Client: What surface of the target does the binder cover?

Consultant: A patch of beta strands and adjoining loops on a germin-like protein from Coffea arabica. All structures and outcomes here come from prediction, with no binding measured.

Client: The target sequence is: MNLNDYPCKNPSDATSDDFCYKGFMNDNKVFNIYGLSISQATANNFPGLNSLGISMIQAELLKGGVVRPHTHPRASELVVCTKGRILVGFVTTDSVFLYKILKPKMVFVIPQAMLHMVINVGKGNALLYAKLQQSKSRSLFNSTPSVPDAA

The starting minibinder is: DDDDDFDDEDILKIEIILKKFLKMVAKKSSGSSQATIDSVIIKFRKQIKYYDKNDNYDDDDDVFVIILN

Predicted complex (target, then binder):
Amino acid sequence: MNLNDYPCKNPSDATSDDFCYKGFMNDNKVFNIYGLSISQATANNFPGLNSLGISMIQAELLKGGVVRPHTHPRASELVVCTKGRILVGFVTTDSVFLYKILKPKMVFVIPQAMLHMVINVGKGNALLYAKLQQSKSRSLFNSTPSVPDAA
Amino acid sequence: DDDDDFDDEDILKIEIILKKFLKMVAKKSSGSSQATIDSVIIKFRKQIKYYDKNDNYDDDDDVFVIILN
Repeated sequence: MNLNDYPCKNPSDATSDDFCYKGFMNDNKVFNIYGLSISQATANNFPGLNSLGISMIQAELLKGGVVRPHTHPRASELVVCTKGRILVGFVTTDSVFLYKILKPKMVFVIPQAMLHMVINVGKGNALLYAKLQQSKSRSLFNSTPSVPDAA
Repeated sequence: DDDDDFDDEDILKIEIILKKFLKMVAKKSSGSSQATIDSVIIKFRKQIKYYDKNDNYDDDDDVFVIILN
């Protein structure tokens, strides 16, 4: 039954394009009032992700830009900085704040459901990518519901 | 490389954002300590100043662990 469209192809009908996402190549980004532009690769716009329980985001932050405090109740997150410098931190259930200033190629993990934030602490734009991995949920309608709240 | 120093206004803006976050967390935990928040801000300010002066050395800092109550 093909209720949500993807992947509804037979394996013999699959092409490499089904597994390649080009949406992060957008040079016409729109920044919100917090200096943040977010693009998301989810099963809705990247069919190769269907049923895999993972997604990816690209976030660009203007100088002083912020990803406001938020959680991903059903996902853990790996953040990699690729340009600039960002402060990434989260709060444990014991109210301990753990953070690091990431330079390009540095990676930081945010455990499932931890309240976290990002600040661009560099002198110019910062660019980061994040992979989210959902816990054992199999609901096709709940792939990455909390990422839009960060915008 | 970094030919532009952080000016004090840029640092202050970042500190305000970080301080607001730490106060929000401390309020929820019902045990906020202004001294704890102040120590985080002081350490952040030092780390940023070392970045401005010694760009090649600013990534050697350990992960900061801070208790907010």

What happens with the binder mutations Ile14 to Tyr, Phe21 to Leu and Tyr50 to Asp?

Consultant: The start has no reliable pose, so the old residues have no assignable contacts. Predicted binding is improved, and this candidate becomes the parent sequence, the best so far. On helix 1, Leu21 packs against target Val66, Pro69, Met117 and Ile119, while Tyr14 lies on target Val121 and hydrogen-bonds to the Gly122 backbone. Asp50 makes no lasting contact. The helix probably gains a hydrophobic foothold.

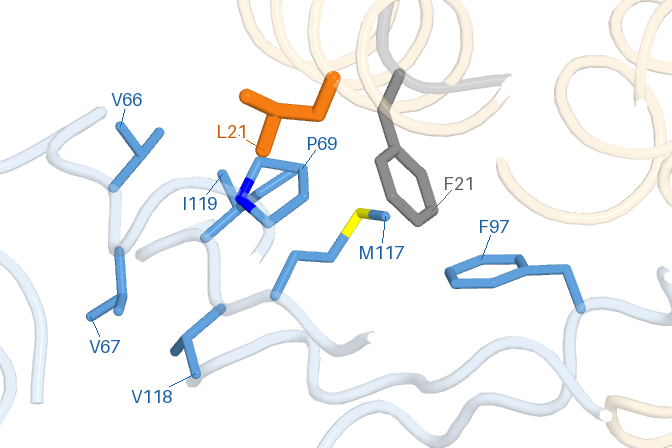
Phe21 to Leu near target Val66, Pro69, Met117 and Ile119, with the old side chain gray, the new orange and target residues blue. Each close-up shows one of several predicted models, with close polar atoms joined by dashes; a bond that most other predictions lack is treated as absent in the text.

Client: What about Gln47 to Met and Tyr51 to Ile?

Consultant: On helix 2, Gln47 hydrogen-bonds to target Tyr99, and Tyr51 packs against target Arg85, Ile101 and Lys103. Predicted affinity falls sharply, and no reliable pose remains. Methionine cannot replace the amide's hydrogen bonding, and isoleucine lacks the ring's reach; either could matter.

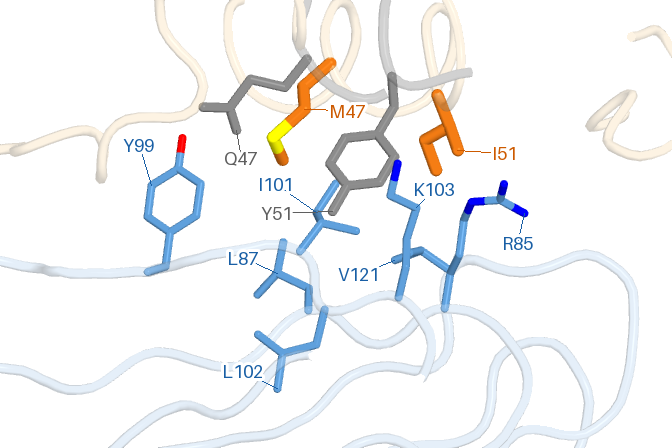
Gln47 to Met and Tyr51 to Ile near target Tyr99 and Ile101.

Client: Asp52 to Tyr, Val63 to Trp and Leu68 to Gln?

Consultant: Asp52 forms a salt bridge with target Arg85, Val63 rests on target Leu98, and Leu68 grazes target Ser95. Predicted binding is greatly reduced, with no dependable placement. The lost charge pair or tryptophan's bulk may be responsible.

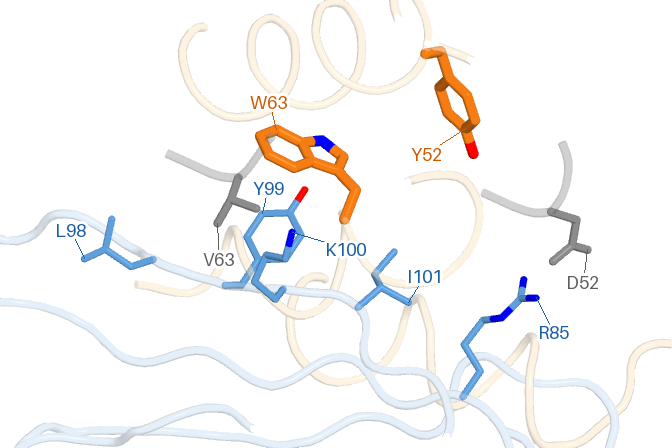
Asp52 to Tyr and Val63 to Trp near target Arg85 and Leu98.

Client: Asp5 to Glu, Leu22 to Glu and Tyr51 to Asn?

Consultant: Asp5 brushes target Lys123, Leu22 packs against target Phe97, and Tyr51 covers target Ile101. There is a steep fall in predicted affinity, and the pose becomes uncertain. A charge beside Phe97 and a small polar residue over Ile101 both plausibly cost hydrophobic packing.

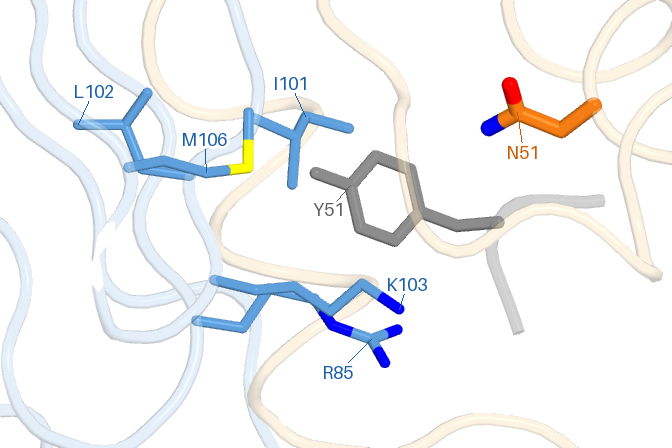
Tyr51 to Asn near target Arg85, Ile101 and Lys103.

Client: How do Phe6 to Val, Lys13 to Tyr and Val40 to Asn fare?

Consultant: Phe6, in the N-terminal loop, lies across target Arg85 and Val121 to Lys123. Lys13 skims target Lys63, and Val40 meets target Phe97. Predicted binding is much reduced, leaving no trustworthy pose. Valine probably covers too little of the ring's footprint, and asparagine may suit Phe97 poorly.

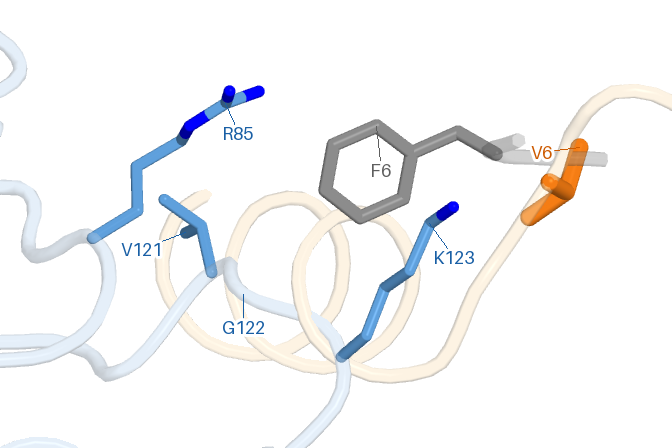
Phe6 to Val near target Arg85, Val121 and Lys123.

Client: Asp10 to His, Phe44 to Tyr and Tyr51 to Arg?

Consultant: Asp10 pairs with target Lys63, Phe44 packs against target Leu87, Ile101 and Val121, and Tyr51 also meets Ile101. Predicted binding is essentially unchanged, so the parent sequence stays. The binder docks differently, with Tyr44 on target Gly64 and Val66, and neither His10 nor Arg51 steadily engaged. This says little about what the earlier pose tolerates.

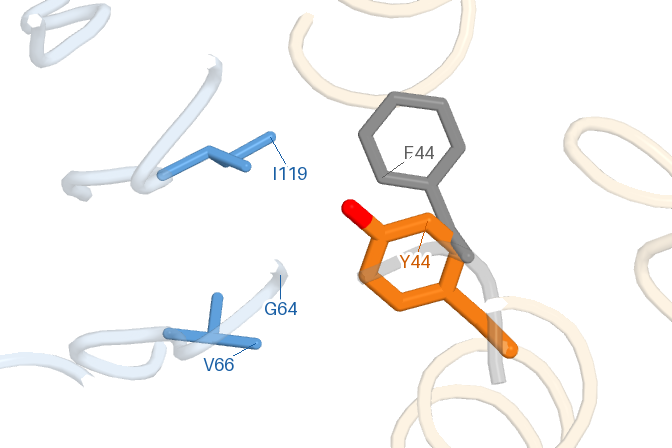
Phe44 to Tyr near target Gly64, Val66 and Ile119.

Client: Asp3 to Pro, Lys20 to Glu and Ile67 to Asp?

Consultant: Asp3 and Lys20 have no steady partners; Ile67, on the binder's strand, packs against target Phe97 and bonds backbone to backbone with target Ser95. Predicted affinity rises, and all three carry forward. In a shifted pose, Glu20 forms a salt bridge with target Arg68 and touches Pro69, while Pro3 and Asp67 only graze the target. Binder Ile17 gains target Val66, though Asp10 loses its salt bridge. Swapping a like charge for an opposite one near Arg68 plausibly helps.

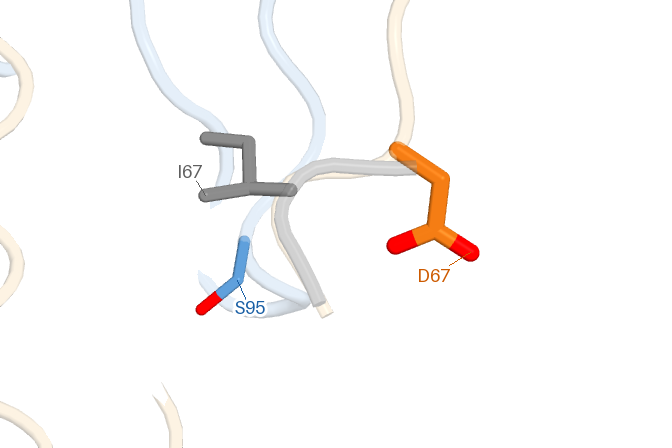
Ile67 to Asp beside target Ser95.

Client: Glu20 to Gln, Leu21 to Phe and Ile48 to Leu?

Consultant: Glu20 pairs with target Arg68, Leu21 now nestles among target Pro69, Val91, Phe97, Leu115 and Met117, and Ile48 skims target Leu87, Tyr99 and Ile101. Predicted affinity falls heavily, and the placement is unresolved. Neutral glutamine forfeits the salt bridge, and phenylalanine may crowd the pocket.

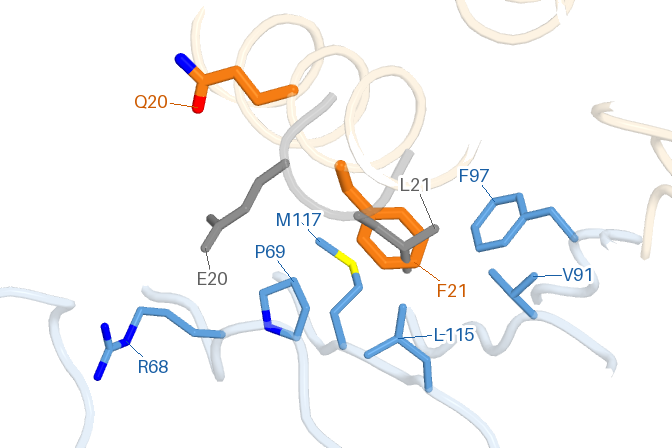
Glu20 to Gln and Leu21 to Phe near target Arg68, Pro69 and Phe97.

Client: Phe44 to Leu, Tyr51 to Lys and Ile66 to Tyr?

Consultant: Phe44 packs against target Leu87 and Tyr99, Tyr51 against target Ile101, and Ile66 pairs with target Phe97 through the backbone. Predicted binding is severely reduced, with no credible pose. Removing both rings probably weakens helix 2's packing, and tyrosine might disturb the strand pairing.

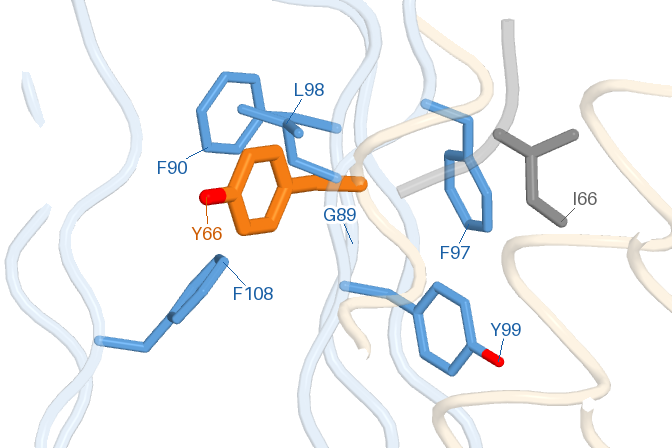
Ile66 to Tyr near target Phe97, Leu98 and Tyr99.

Client: Asp4 to Trp, Ile17 to Met and Ile48 to Met?

Consultant: Asp4 and Ile48 touch the target lightly, whereas Ile17 sits on target Val66, Met117 and Ile119. The fall in predicted affinity is large, and no clear pose emerges. Flexible methionine may fit that patch less snugly than isoleucine.

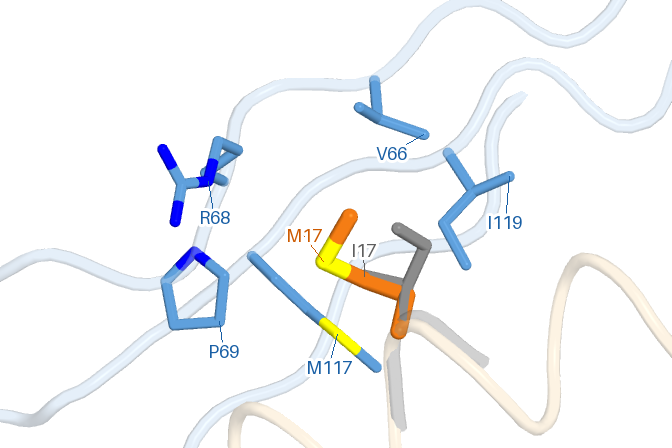
Ile17 to Met near target Val66, Met117 and Ile119.

Client: Asp10 to Ser, Ile17 to Thr and Leu21 to Ile?

Consultant: Asp10 has no steady partner, while Ile17 and Leu21 flank target Met117. Predicted binding is strongly reduced, without a settled pose. Threonine brings a hydroxyl to a nonpolar patch, and isoleucine's branching may misfit leucine's pocket.

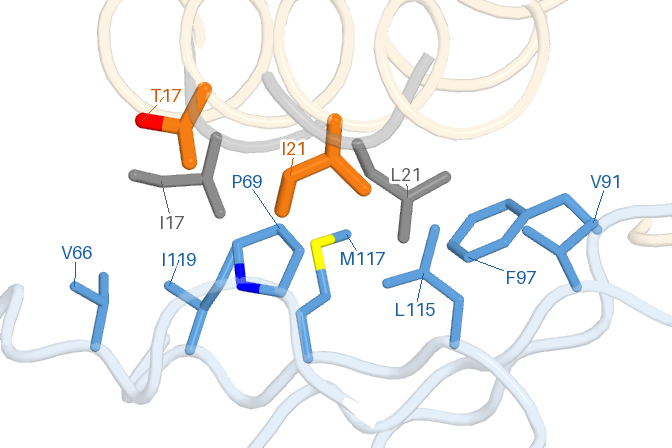
Ile17 to Thr and Leu21 to Ile near target Val66, Phe97 and Met117.

Client: Met24 to Ile and Lys28 to Arg?

Consultant: Met24 rests on target Pro69 and Leu115; Lys28 makes no lasting contact. Predicted binding is improved, giving a new parent sequence. Ile24 keeps Leu115, and Arg28 grazes target Thr71 and Leu115. Binder Glu20 gains packing against target Arg68, and Asp59 a salt bridge with target Lys103, so the benefit may be indirect.

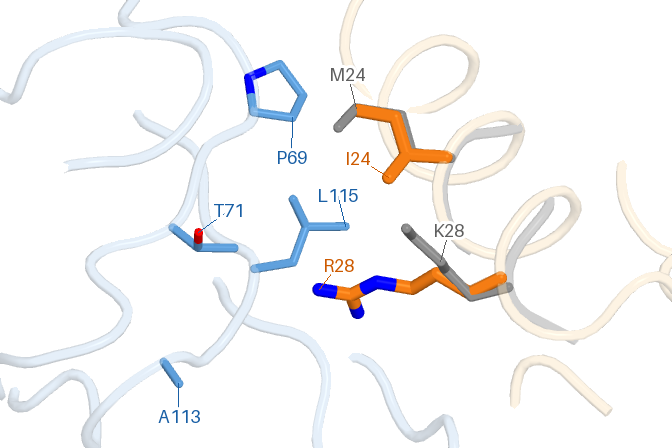
Met24 to Ile and Lys28 to Arg near target Pro69, Thr71 and Leu115.

Client: Ile48 to Leu, Asp62 to Met and Val65 to Ser?

Consultant: Ile48 skims target Leu87, Tyr99 and Ile101, Asp62 has a backbone hydrogen bond with target Lys100, and Val65 packs against target Leu98. Predicted affinity rises, and the parent sequence takes all three. Leu48 keeps the light contacts, Met62 has no steady ones, and Ser65 brushes target Val96 to Tyr99. Binder Asp59 switches its salt bridge to target Lys100, which Phe64 now also touches, so the loop may sit better. Leu48 is evidently tolerated, pointing to Gln20 or Phe21 for the earlier loss.

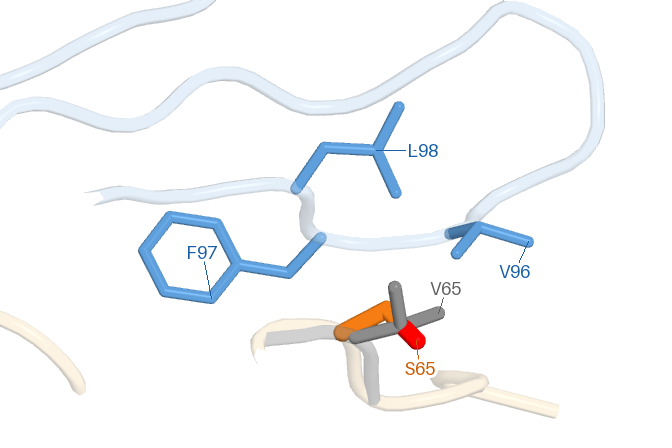
Val65 to Ser beside target Val96, Phe97 and Leu98.

Client: Ile17 to Val, Leu21 to Phe and Lys53 to Asp?

Consultant: Ile17 and Leu21 fill their hydrophobic sites around target Met117; Lys53 has no steady partner. Predicted binding is reduced. Phe21 reaches further, to target Phe90 and His116, but Val17 and binder Leu18 lose Met117, and Glu20 loses packing against target Arg68 and Pro69. Asp53 stays unengaged. The larger ring may displace its neighbours, or valine may be too short.

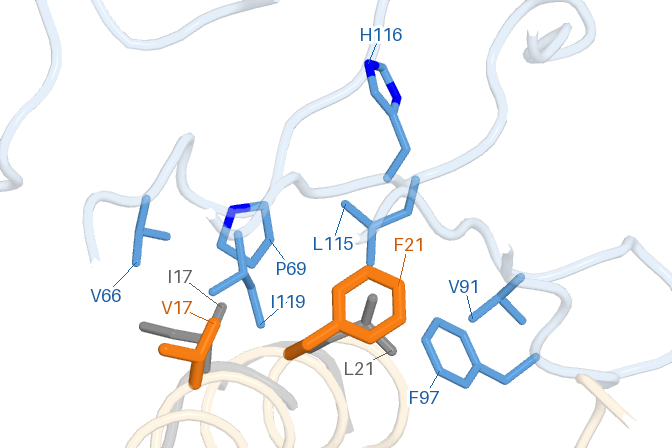
Ile17 to Val and Leu21 to Phe near target Val66, Phe97 and Leu115.

Client: Asp2 to His, Leu18 to Val and Ser29 to Lys?

Consultant: Only Leu18 has steady contacts, with target Phe97 and Met117. Predicted affinity falls a long way. Val18 keeps both, His2 grazes target Arg85, and Lys29 is unengaged, but the pose shifts and binder Ile17 loses its whole patch. Shorter valine may reseat the helix.

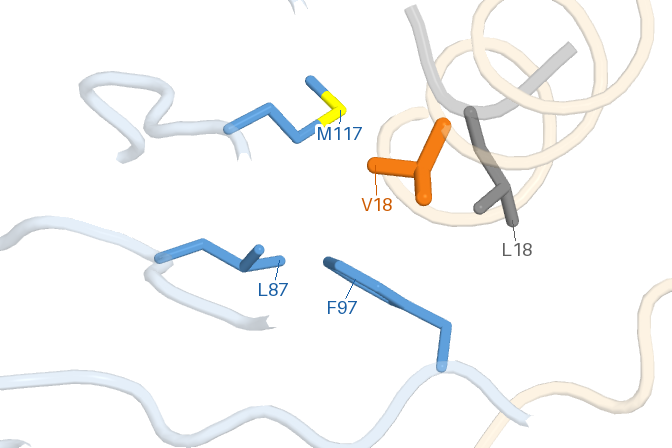
Leu18 to Val near target Leu87, Phe97 and Met117.

Client: And Leu18 to Val and Ser29 to Lys with Ile42 to Lys?

Consultant: Leu18 packs as before; Ser29 and Ile42 lack steady partners. Again, predicted binding is greatly reduced. Val18 only grazes target Phe97 and Met117, Lys29 brushes target Ser95, Lys42 is unengaged, and binder Asp59 loses its salt bridge. Valine's short reach is a likely cause, but Lys29 accompanies it both times.

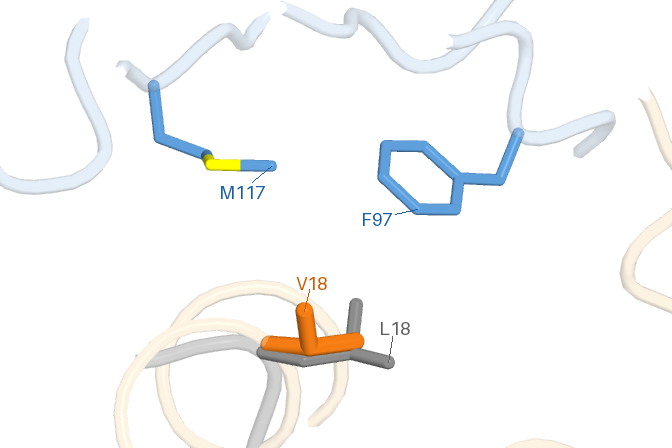
Leu18 to Val beside target Phe97 and Met117.

Client: Asp4 to Ser, Phe6 to Gln and Gln47 to Trp?

Consultant: Asp4 has a backbone hydrogen bond with target Arg85, Phe6 packs against target Arg85, Ile101 and Val121, and Gln47 bonds to target Tyr99. Predicted affinity falls drastically, with no reliable pose. Losing the ring or the amide's hydrogen bond could explain it, as in earlier candidates.

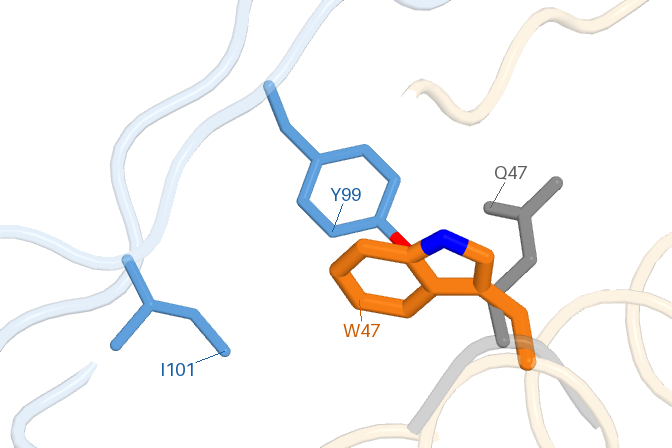
Gln47 to Trp near target Tyr99 and Ile101.

Client: Which design is best overall?

Consultant: The candidate that adds Leu48, Met62 and Ser65. Its interface is confidently modelled, and predicted binding is greatly improved over the start. Its sequence is: DDPDDFDDEDILKYEIILKELLKIVAKRSSGSSQATIDSVIIKFRKQLKDYDKNDNYDDDDMVFSIDLN

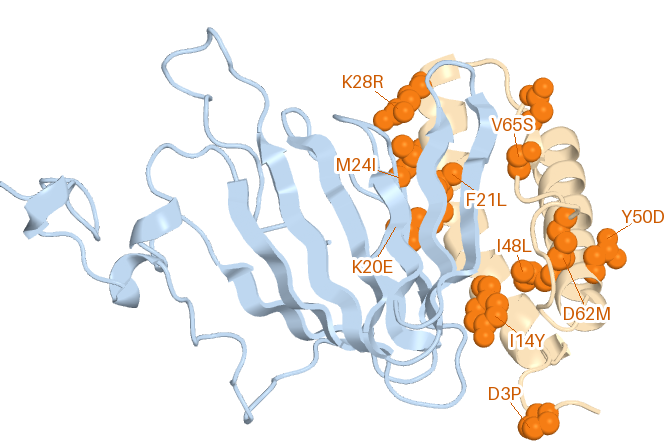
The final complex, with the target pale blue, the binder pale orange and side chains differing from the start as orange spheres.

Client: What does this target want from a binder?

Consultant: The predictions favor a closely fitted hydrophobic face on helix 1: Ile17, Leu18 and Leu21 around target Met117 and Phe97, flanked by Tyr14 on target Ile119 and Val121, and Ile24 on target Leu115. They favor aromatic rings at binder positions 6, 44 and 51 over target Leu87, Tyr99 and Ile101, with Gln47 hydrogen-bonding to Tyr99. Acidic Glu20 and Asp59 suit target Arg68 and Lys100, while binder Phe64, Ile66 and Leu68 pair backbones with target Tyr99, Phe97 and Ser95.

They disfavor shrinking, enlarging or making polar the side chains at binder positions 17, 18 and 21, removing those rings, or giving up the Glu20 charge and Gln47 amide. Since the mutations always come in groups, each single preference remains an inference.